The target was a DUF971 family protein from Candidatus Kryptonia.

Target sequence: MLCPTKIERVNDKLKFTWNDGYESVLSLKFLRDNCPCAVCSAERDESSLIKLPVSGQYEIKEINLVGNYGIQITWGDGHNTGIYDFEYLRNLKEE

Starting binder sequence: SEDEREFLDLVRRFGELARRNPRARRFYARFARRNPGNPAVQFVAAHIDIYLRRGRPPPPPPARARPAAEVMREMMREWERQQ

Modelled complex:
Amino acid sequence: MLCPTKIERVNDKLKFTWNDGYESVLSLKFLRDNCPCAVCSAERDESSLIKLPVSGQYEIKEINLVGNYGIQITWGDGHNTGIYDFEYLRNLKEE
Amino acid sequence: SEDEREFLDLVRRFGELARRNPRARRFYARFARRNPGNPAVQFVAAHIDIYLRRGRPPPPPPARARPAAEVMREMMREWERQQ
């Protein structure tokens, strides 16, 4: 089962060390813009939607494990409805 | 355990519908949007999202299984009423 062994905050990024030795780095902005929750997904599908910035939306307040398969990120604006499962995180590519 | 099995079955059934039916996908997103302060609703929506990505739902933590199953049943009843 593929999972992180370490998650580190490095400036405005999270660094993931995986149990197969791979490392990935994702910016907080990218993680928030790719929140997998149903609301965020639907908003990304709405091509005419203009989103105004919300204070704290790219800041992490808390990270919690969910079961043995993912993390929940609580953002500084209170948004916490997405579960980033490890398969999703592993396949996210910022660059 | 019984609540977990029911939840996983309901997520599988609705997830397969949502895979083939854009209205069902929009429905559960709208259901979640209408209930922003309800943790069980948000949890259910997240597990449908995971199902659509992975082809199977992960088991819920035990404490969340009953409220999640209850929400799934209510959401599916509402979907059925609108068809």

All structures and binding outcomes described here were computed, and no experimental measurement stands behind them.

Predicted binding after mutating the binder's Arg54 to Gln remained comparable. From the third helix, Arg54 had lain against target Glu87 and formed a salt bridge with it. Gln instead hydrogen bonded to target Asp85 and Glu87, suggesting that a neutral polar side chain could also serve these acids. Binder Phe43, Ile50 and Pro61 picked up contacts, while Ala29 lost its contact with target Ala38. The starting design remained the parent.

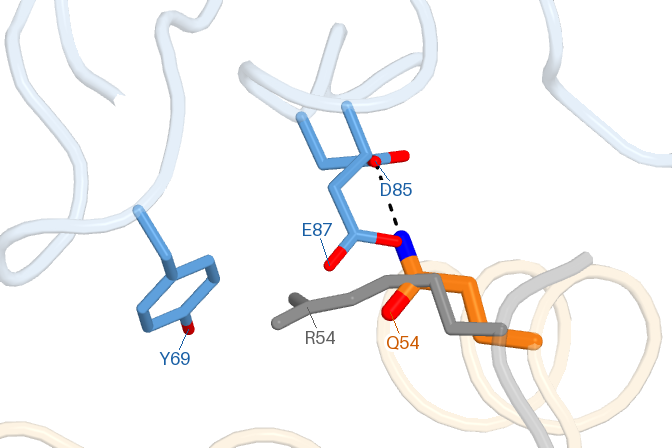
Arg54 to Gln near target Tyr69, Asp85 and Glu87, with the old side chain in gray, the new one in orange and target residues in blue. The close-ups each come from a single predicted structure, whose polar contacts are dashed; the text counts only contacts that most of the models share.

In the mutant combining Gln42 to Glu with Arg53 to Ala, predicted recognition of the target was poorer. In the parent's third helix, Gln42 rested on target Thr81, and Arg53 paired with target Asp85 while leaning on Tyr88. The mutant could not be placed reliably on the target. Losing the salt bridge was a plausible cause, but the two mutations could not be separated, and neither was kept.

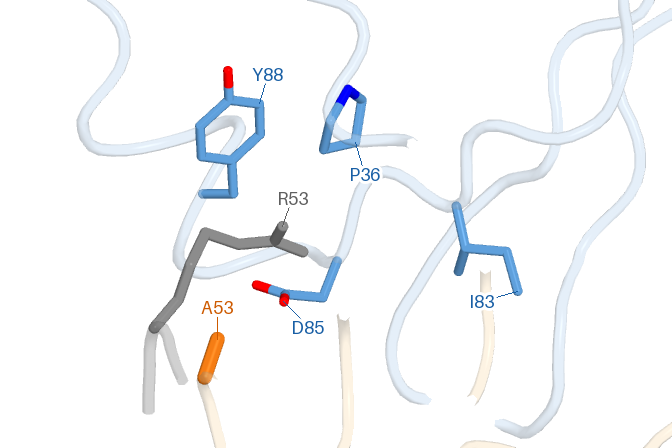
Arg53 to Ala, with target Pro36, Ile83, Asp85 and Tyr88.

With Asp49 to Gln, predicted binding went up sharply. Asp49, in the third helix, had touched target Ala38 and hydrogen bonded to its backbone. Gln still lay against Ala38, but also reached target Cys37 and hydrogen bonded to Ser41 and the backbone of Pro36. Gln is longer and uncharged, and its amide can both donate and accept hydrogen bonds, which probably suited this site better than a carboxylate. This mutant became the parent.

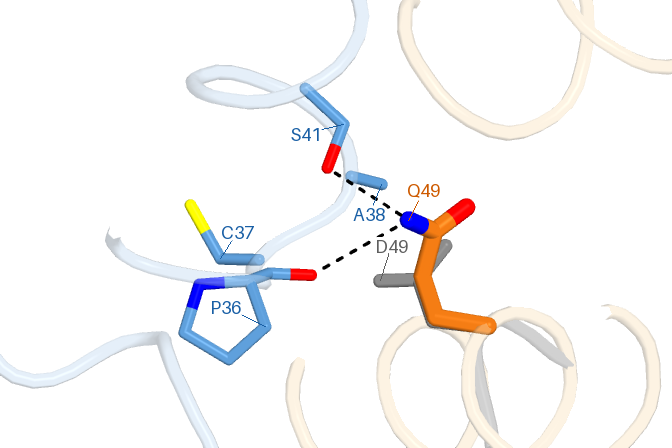
Asp49 to Gln, with target Pro36, Cys37, Ala38 and Ser41.

Phe43 to Leu weakened predicted binding. The ring, also on the third helix, had sat against target Ile83, whereas Leu only grazed target Val66 and Tyr69. Binder Gln42 found a hydrogen bond to target Gln72, but Gln49 lost its hold on target Pro36 and Ala38. The smaller side chain apparently could not fill the same hydrophobic space, and Phe43 stayed.

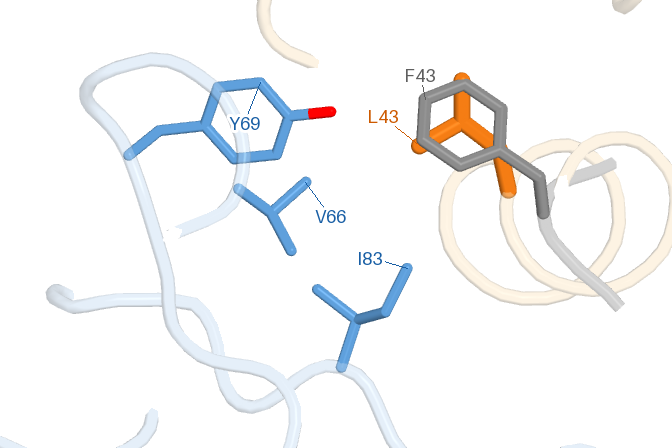
Phe43 to Leu, with target Val66, Tyr69 and Ile83.

The prediction for Tyr28 to Trp together with His47 to Tyr was a large loss of binding. Tyr28, in the binder's second helix, had rested on target Ala38, and His47, in the third, had both touched and hydrogen bonded to target Tyr69. No dependable arrangement of the complex emerged. Either larger ring might have crowded the interface, and both mutations were dropped.

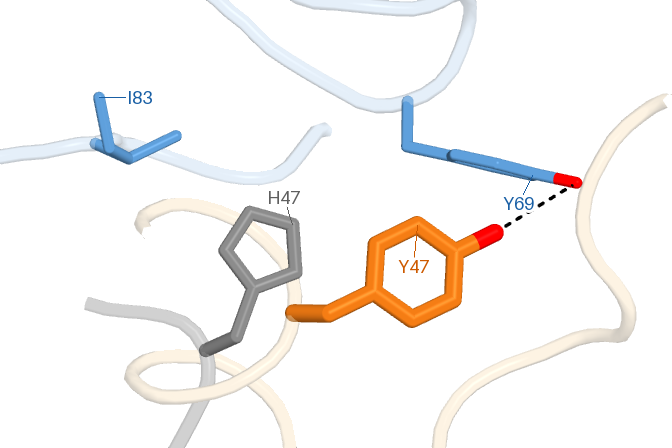
His47 to Tyr, with target Tyr69 and Ile83.

When Arg53 to Ile was made, the binder was expected to bind much worse, and its position on the target became uncertain. A short, branched hydrocarbon cannot reproduce the salt bridge to target Asp85 and may not reach Tyr88. This mutation stood alone, so it supported the suspicion raised by the Ala double mutant that Arg's length and charge mattered here. The parent kept Arg53.

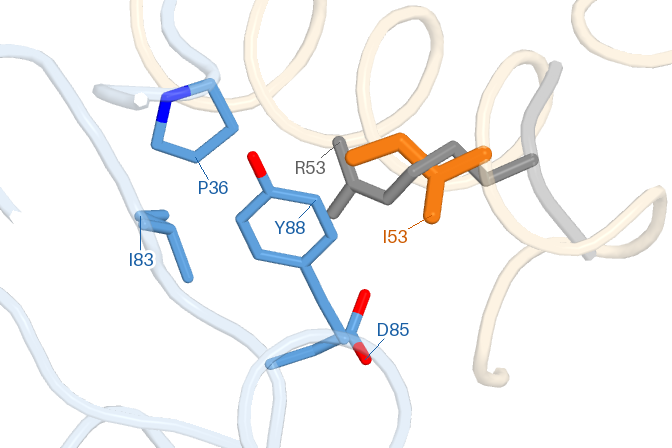
Arg53 to Ile, with target Pro36, Ile83, Asp85 and Tyr88.

Modelled binding after Arg33 to Phe deteriorated. Both side chains lay against target Val39 from the second helix, but in the mutant, binder Gln49 no longer nestled against target Cys37 and Ala38. The rigid ring may have preserved the local contact at the cost of a neighbouring one. It was not carried forward.

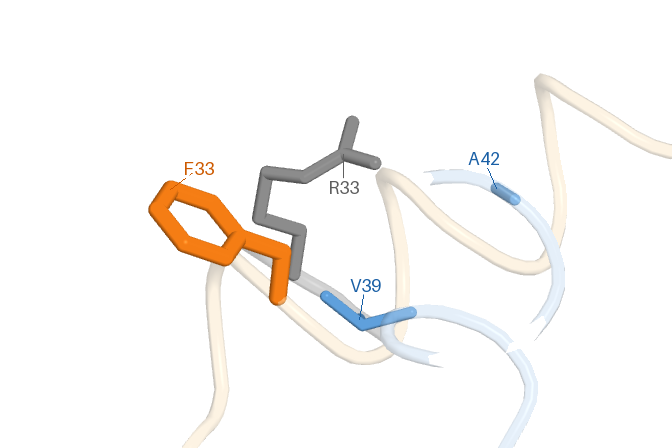
Arg33 to Phe, with target Val39 and Ala42.

In the Ala32 to Phe mutant, computed recognition of the target was far poorer. Ala32, in the second helix, had just brushed target Val39. With Phe the binder shifted, leaving the ring only skimming target Thr81. Binder Gln42 gained a hydrogen bond to target Gln72, but Ala29 came off target Ala38, Phe43 came off target Ile83, and Gln49 lost its bond to the target's Pro36 backbone. There seemed to be no room for this bulk in the original arrangement, so Ala32 stayed.

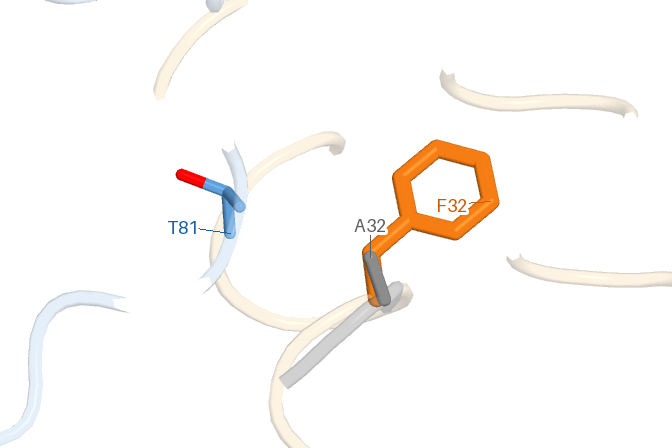
Ala32 to Phe, with target Thr81 and the old binder laid onto the new pose.

With Pro59 to Glu, predicted binding went up. This loop position made only glancing contact with target Tyr69 before and after. The differences lay nearby, where binder Arg56 formed a salt bridge with target Glu87 and binder Pro61 settled against target Gly67. Proline restricts the backbone, so replacing it may have let the loop fit the surface more closely. This mutant became the parent.

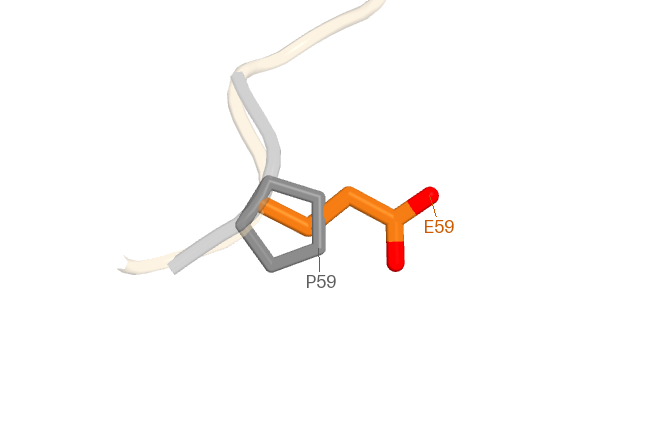
Pro59 to Glu, with no target residue close enough to be drawn.

Arg54 to Ser greatly weakened predicted binding. The salt bridge and close contact with target Glu87 gave way to a faint touch. Since Gln had been tolerated here in the starting design, lost charge alone was an unlikely explanation. Ser was probably too short to engage the target's acids, and it was not kept.

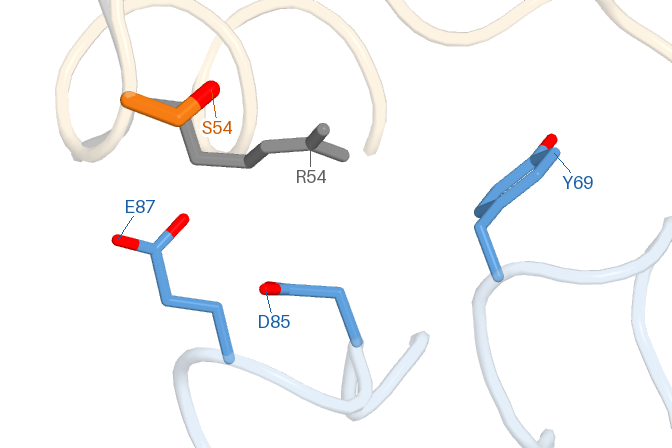
Arg54 to Ser, with target Tyr69, Asp85 and Glu87.

The prediction for Ala29 to Asp was a large loss, with no reliable placement of the binder. The methyl group of Ala29, in the second helix, had sat against target Ala38. A carboxylate there would have to shed water beside a nonpolar side chain, a likely penalty. The parent was unchanged.

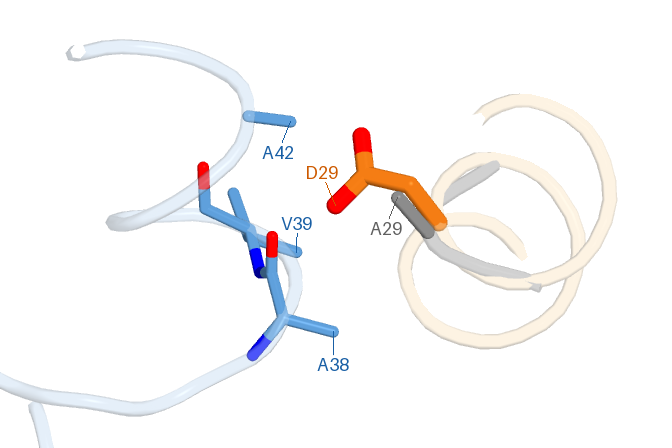
Ala29 to Asp, with target Ala38, Val39 and Ala42 and the mutant laid onto the earlier design's pose.

When Ala29 to Asp was combined with Arg64 to Asp, the binder was again expected to bind much worse than the parent. Asp29 made no lasting contact with the target, nor did position 64, in the fourth helix, with either side chain. Binder Tyr28 left target Ala38, and Pro61 left target Gly67. Asp29 had been costly enough alone to account for this, leaving the effect of Asp64 unclear. Neither was kept.

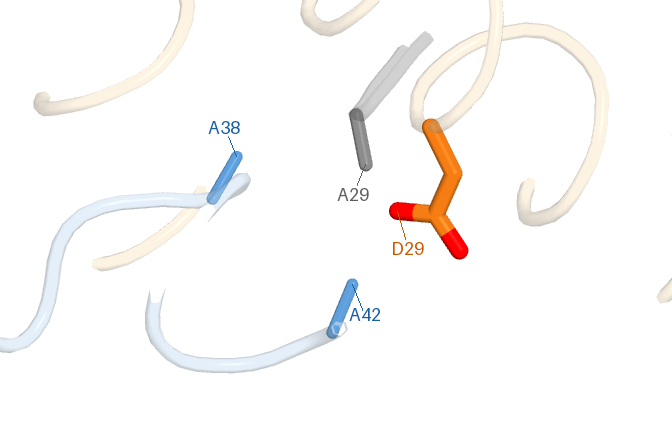
Ala29 to Asp in the double mutant, with target Ala38 and Ala42.

Predicted binding after Ala40 to Ile deteriorated greatly. Neither side chain at this third-helix position touched the target consistently, so the contacts did not explain the result. Ile is bulkier and less favorable in helices than Ala, and might have disturbed the binder's own fold. Ala40 was retained.

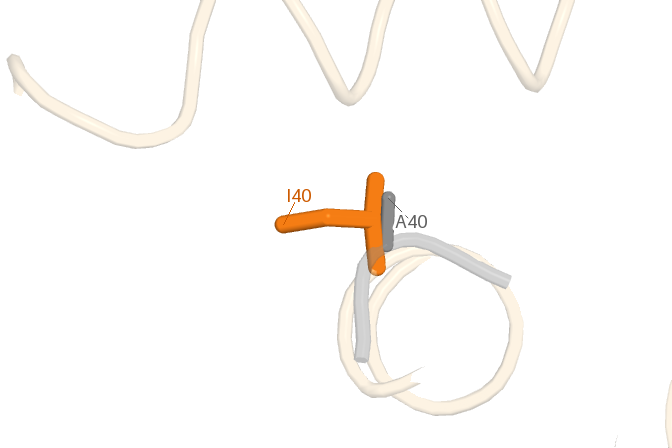
Ala40 to Ile, with no target residue close enough to be drawn.

In the Arg33 to Gly mutant, modelled recognition of the target was far poorer. In this parent Arg33 only brushed target Val39 and Ala42, and Gly made no persistent contact. The binder's loop also lost the Arg56 salt bridge to target Glu87 and the Pro61 contact with target Gly67. Gly may have loosened the second helix, although the earlier Phe result suggested that simply having a large side chain was not enough. Arg33 stayed.

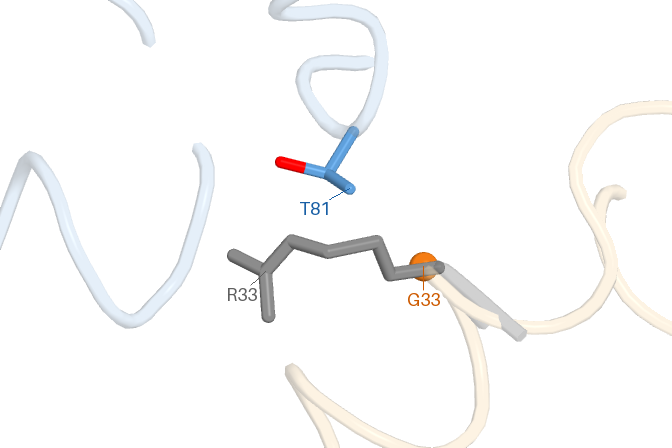
Arg33 to Gly, with target Thr81 and the old binder laid onto the new pose.

With Arg25 to Lys and Pro36 to Arg together, predicted binding stayed about level. Position 25, in the binder's second helix, had no stable contact with the target in either form. The binder's loop residue Pro36 had none either, and Arg in its place merely grazed target Val39. Both sites appeared peripheral, and the parent was retained.

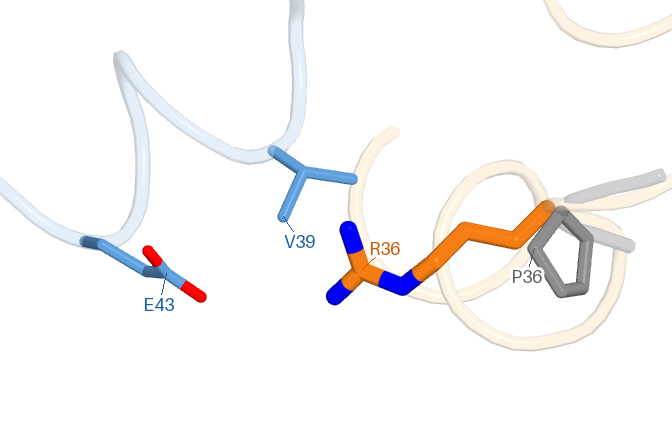
The binder's Pro36 to Arg, with target Val39 and Glu43.

Arg54 to Val severely weakened predicted binding, and the complex could not be modelled with confidence. Val offers neither a charge nor a hydrogen-bonding group to replace Arg's pairing with target Glu87. Together with the Gln and Ser mutants, this suggested that the position needed both reach and polarity. Val was discarded.

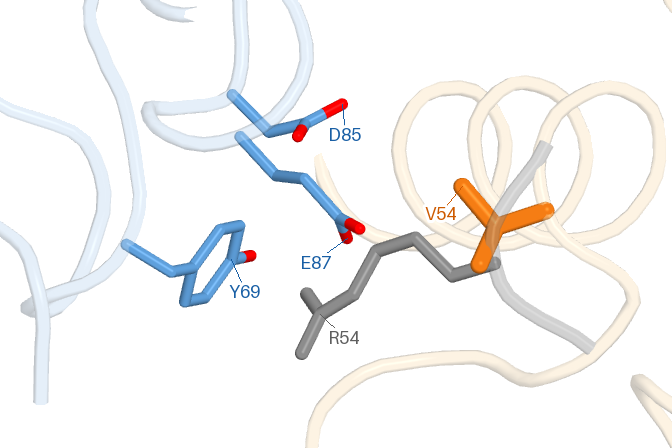
Arg54 to Val, with target Tyr69, Asp85 and Glu87.

The prediction for Arg54 to His together with Pro58 to Lys was a gain in binding. His54 gave up Arg's salt bridge, but hydrogen bonded to target Asp85 and lay against both Asp85 and Glu87. In the binder's loop, Lys58 kept Pro's contact with target Tyr69 and added a salt bridge to Glu87. The pair appeared to share the acidic patch, although this mutant alone could not apportion credit. Both mutations entered the parent.

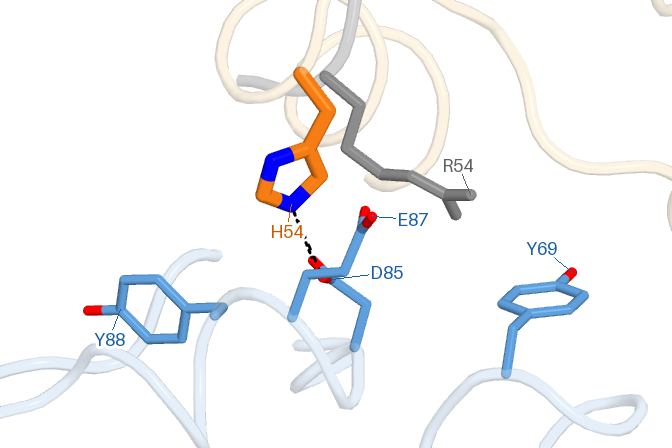
Arg54 to His, with target Tyr69, Asp85, Glu87 and Tyr88.

When Tyr28 to Phe was made, the binder was expected to bind much worse. The ring still rested on target Ala38, but binder Gln49 lost its hydrogen bond to the target's Pro36 backbone and its contact with Cys37. Only a hydroxyl had been removed. It may have helped position Gln49, though no direct bond from it to the target was evident. Tyr28 was kept.

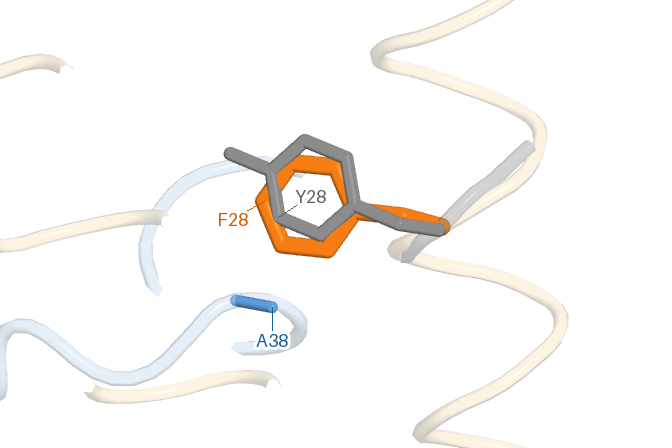
Tyr28 to Phe, with target Ala38.

Predicted binding after reverting Lys58 to Pro deteriorated greatly, and the binder had no well-defined position on the target. Lys58 had lain along target Tyr69 and formed a salt bridge with Glu87. Pro58 had been acceptable beside Arg54, but with His54 it left neither position able to offer Glu87 a full positive charge. His54 therefore seemed to depend on Lys58, which was retained.

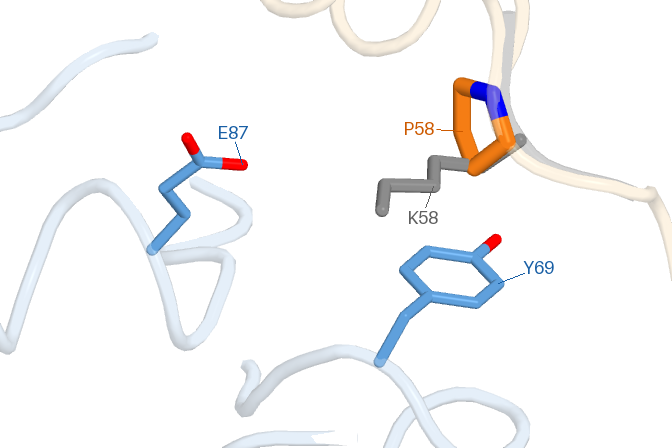
Lys58 to Pro, with target Tyr69 and Glu87.

The best design overall carried Asp49 to Gln, Arg54 to His, Pro58 to Lys and Pro59 to Glu. Its interface was modelled with confidence, and it was predicted to bind far better than the starting design.

Final binder sequence: SEDEREFLDLVRRFGELARRNPRARRFYARFARRNPGNPAVQFVAAHIQIYLRHGRPKEPPPARARPAAEVMREMMREWERQQ

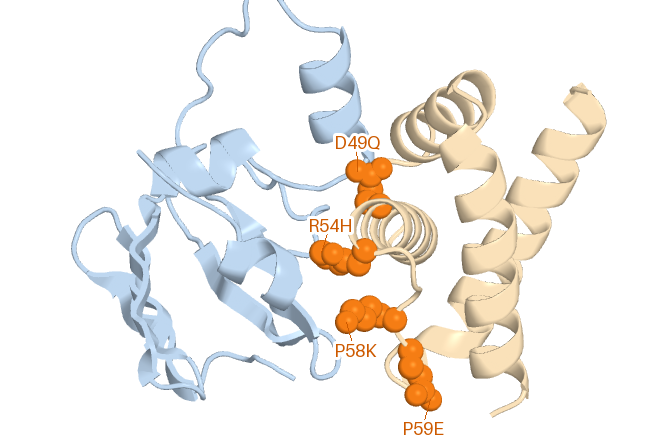
The whole final complex, with the target in pale blue, the binder in pale orange and side chains that differ from the start as orange spheres.

Around target Pro36 to Ser41, the predictions favored a long, neutral amide at binder position 49, with Tyr28 against target Ala38 and Arg33 against target Val39. Across the middle, they favored an aromatic Phe43 on target Ile83, in a setting where binder Ala46 also met Ile83, Gln42 met target Thr81 and His47 hydrogen bonded to target Tyr69, although those neighbours were never varied alone. At target Asp85, Glu87 and Tyr88, which binder Ile50 helped cover, they favored Arg53, a polar side chain with enough reach at 54, and Lys58 when 54 was His. Glu was preferred to Pro at 59, probably because it helped the binder's loop bring Pro61 to target Gly67.

The predictions argued against removing the hydroxyl of binder Tyr28, placing an acid at 29, adding bulk at 32 or 40, putting Phe or Gly at 33, and shrinking Phe43. They also disfavored short or nonpolar side chains at 53 and 54, and leaving the target's acidic patch short of positive partners.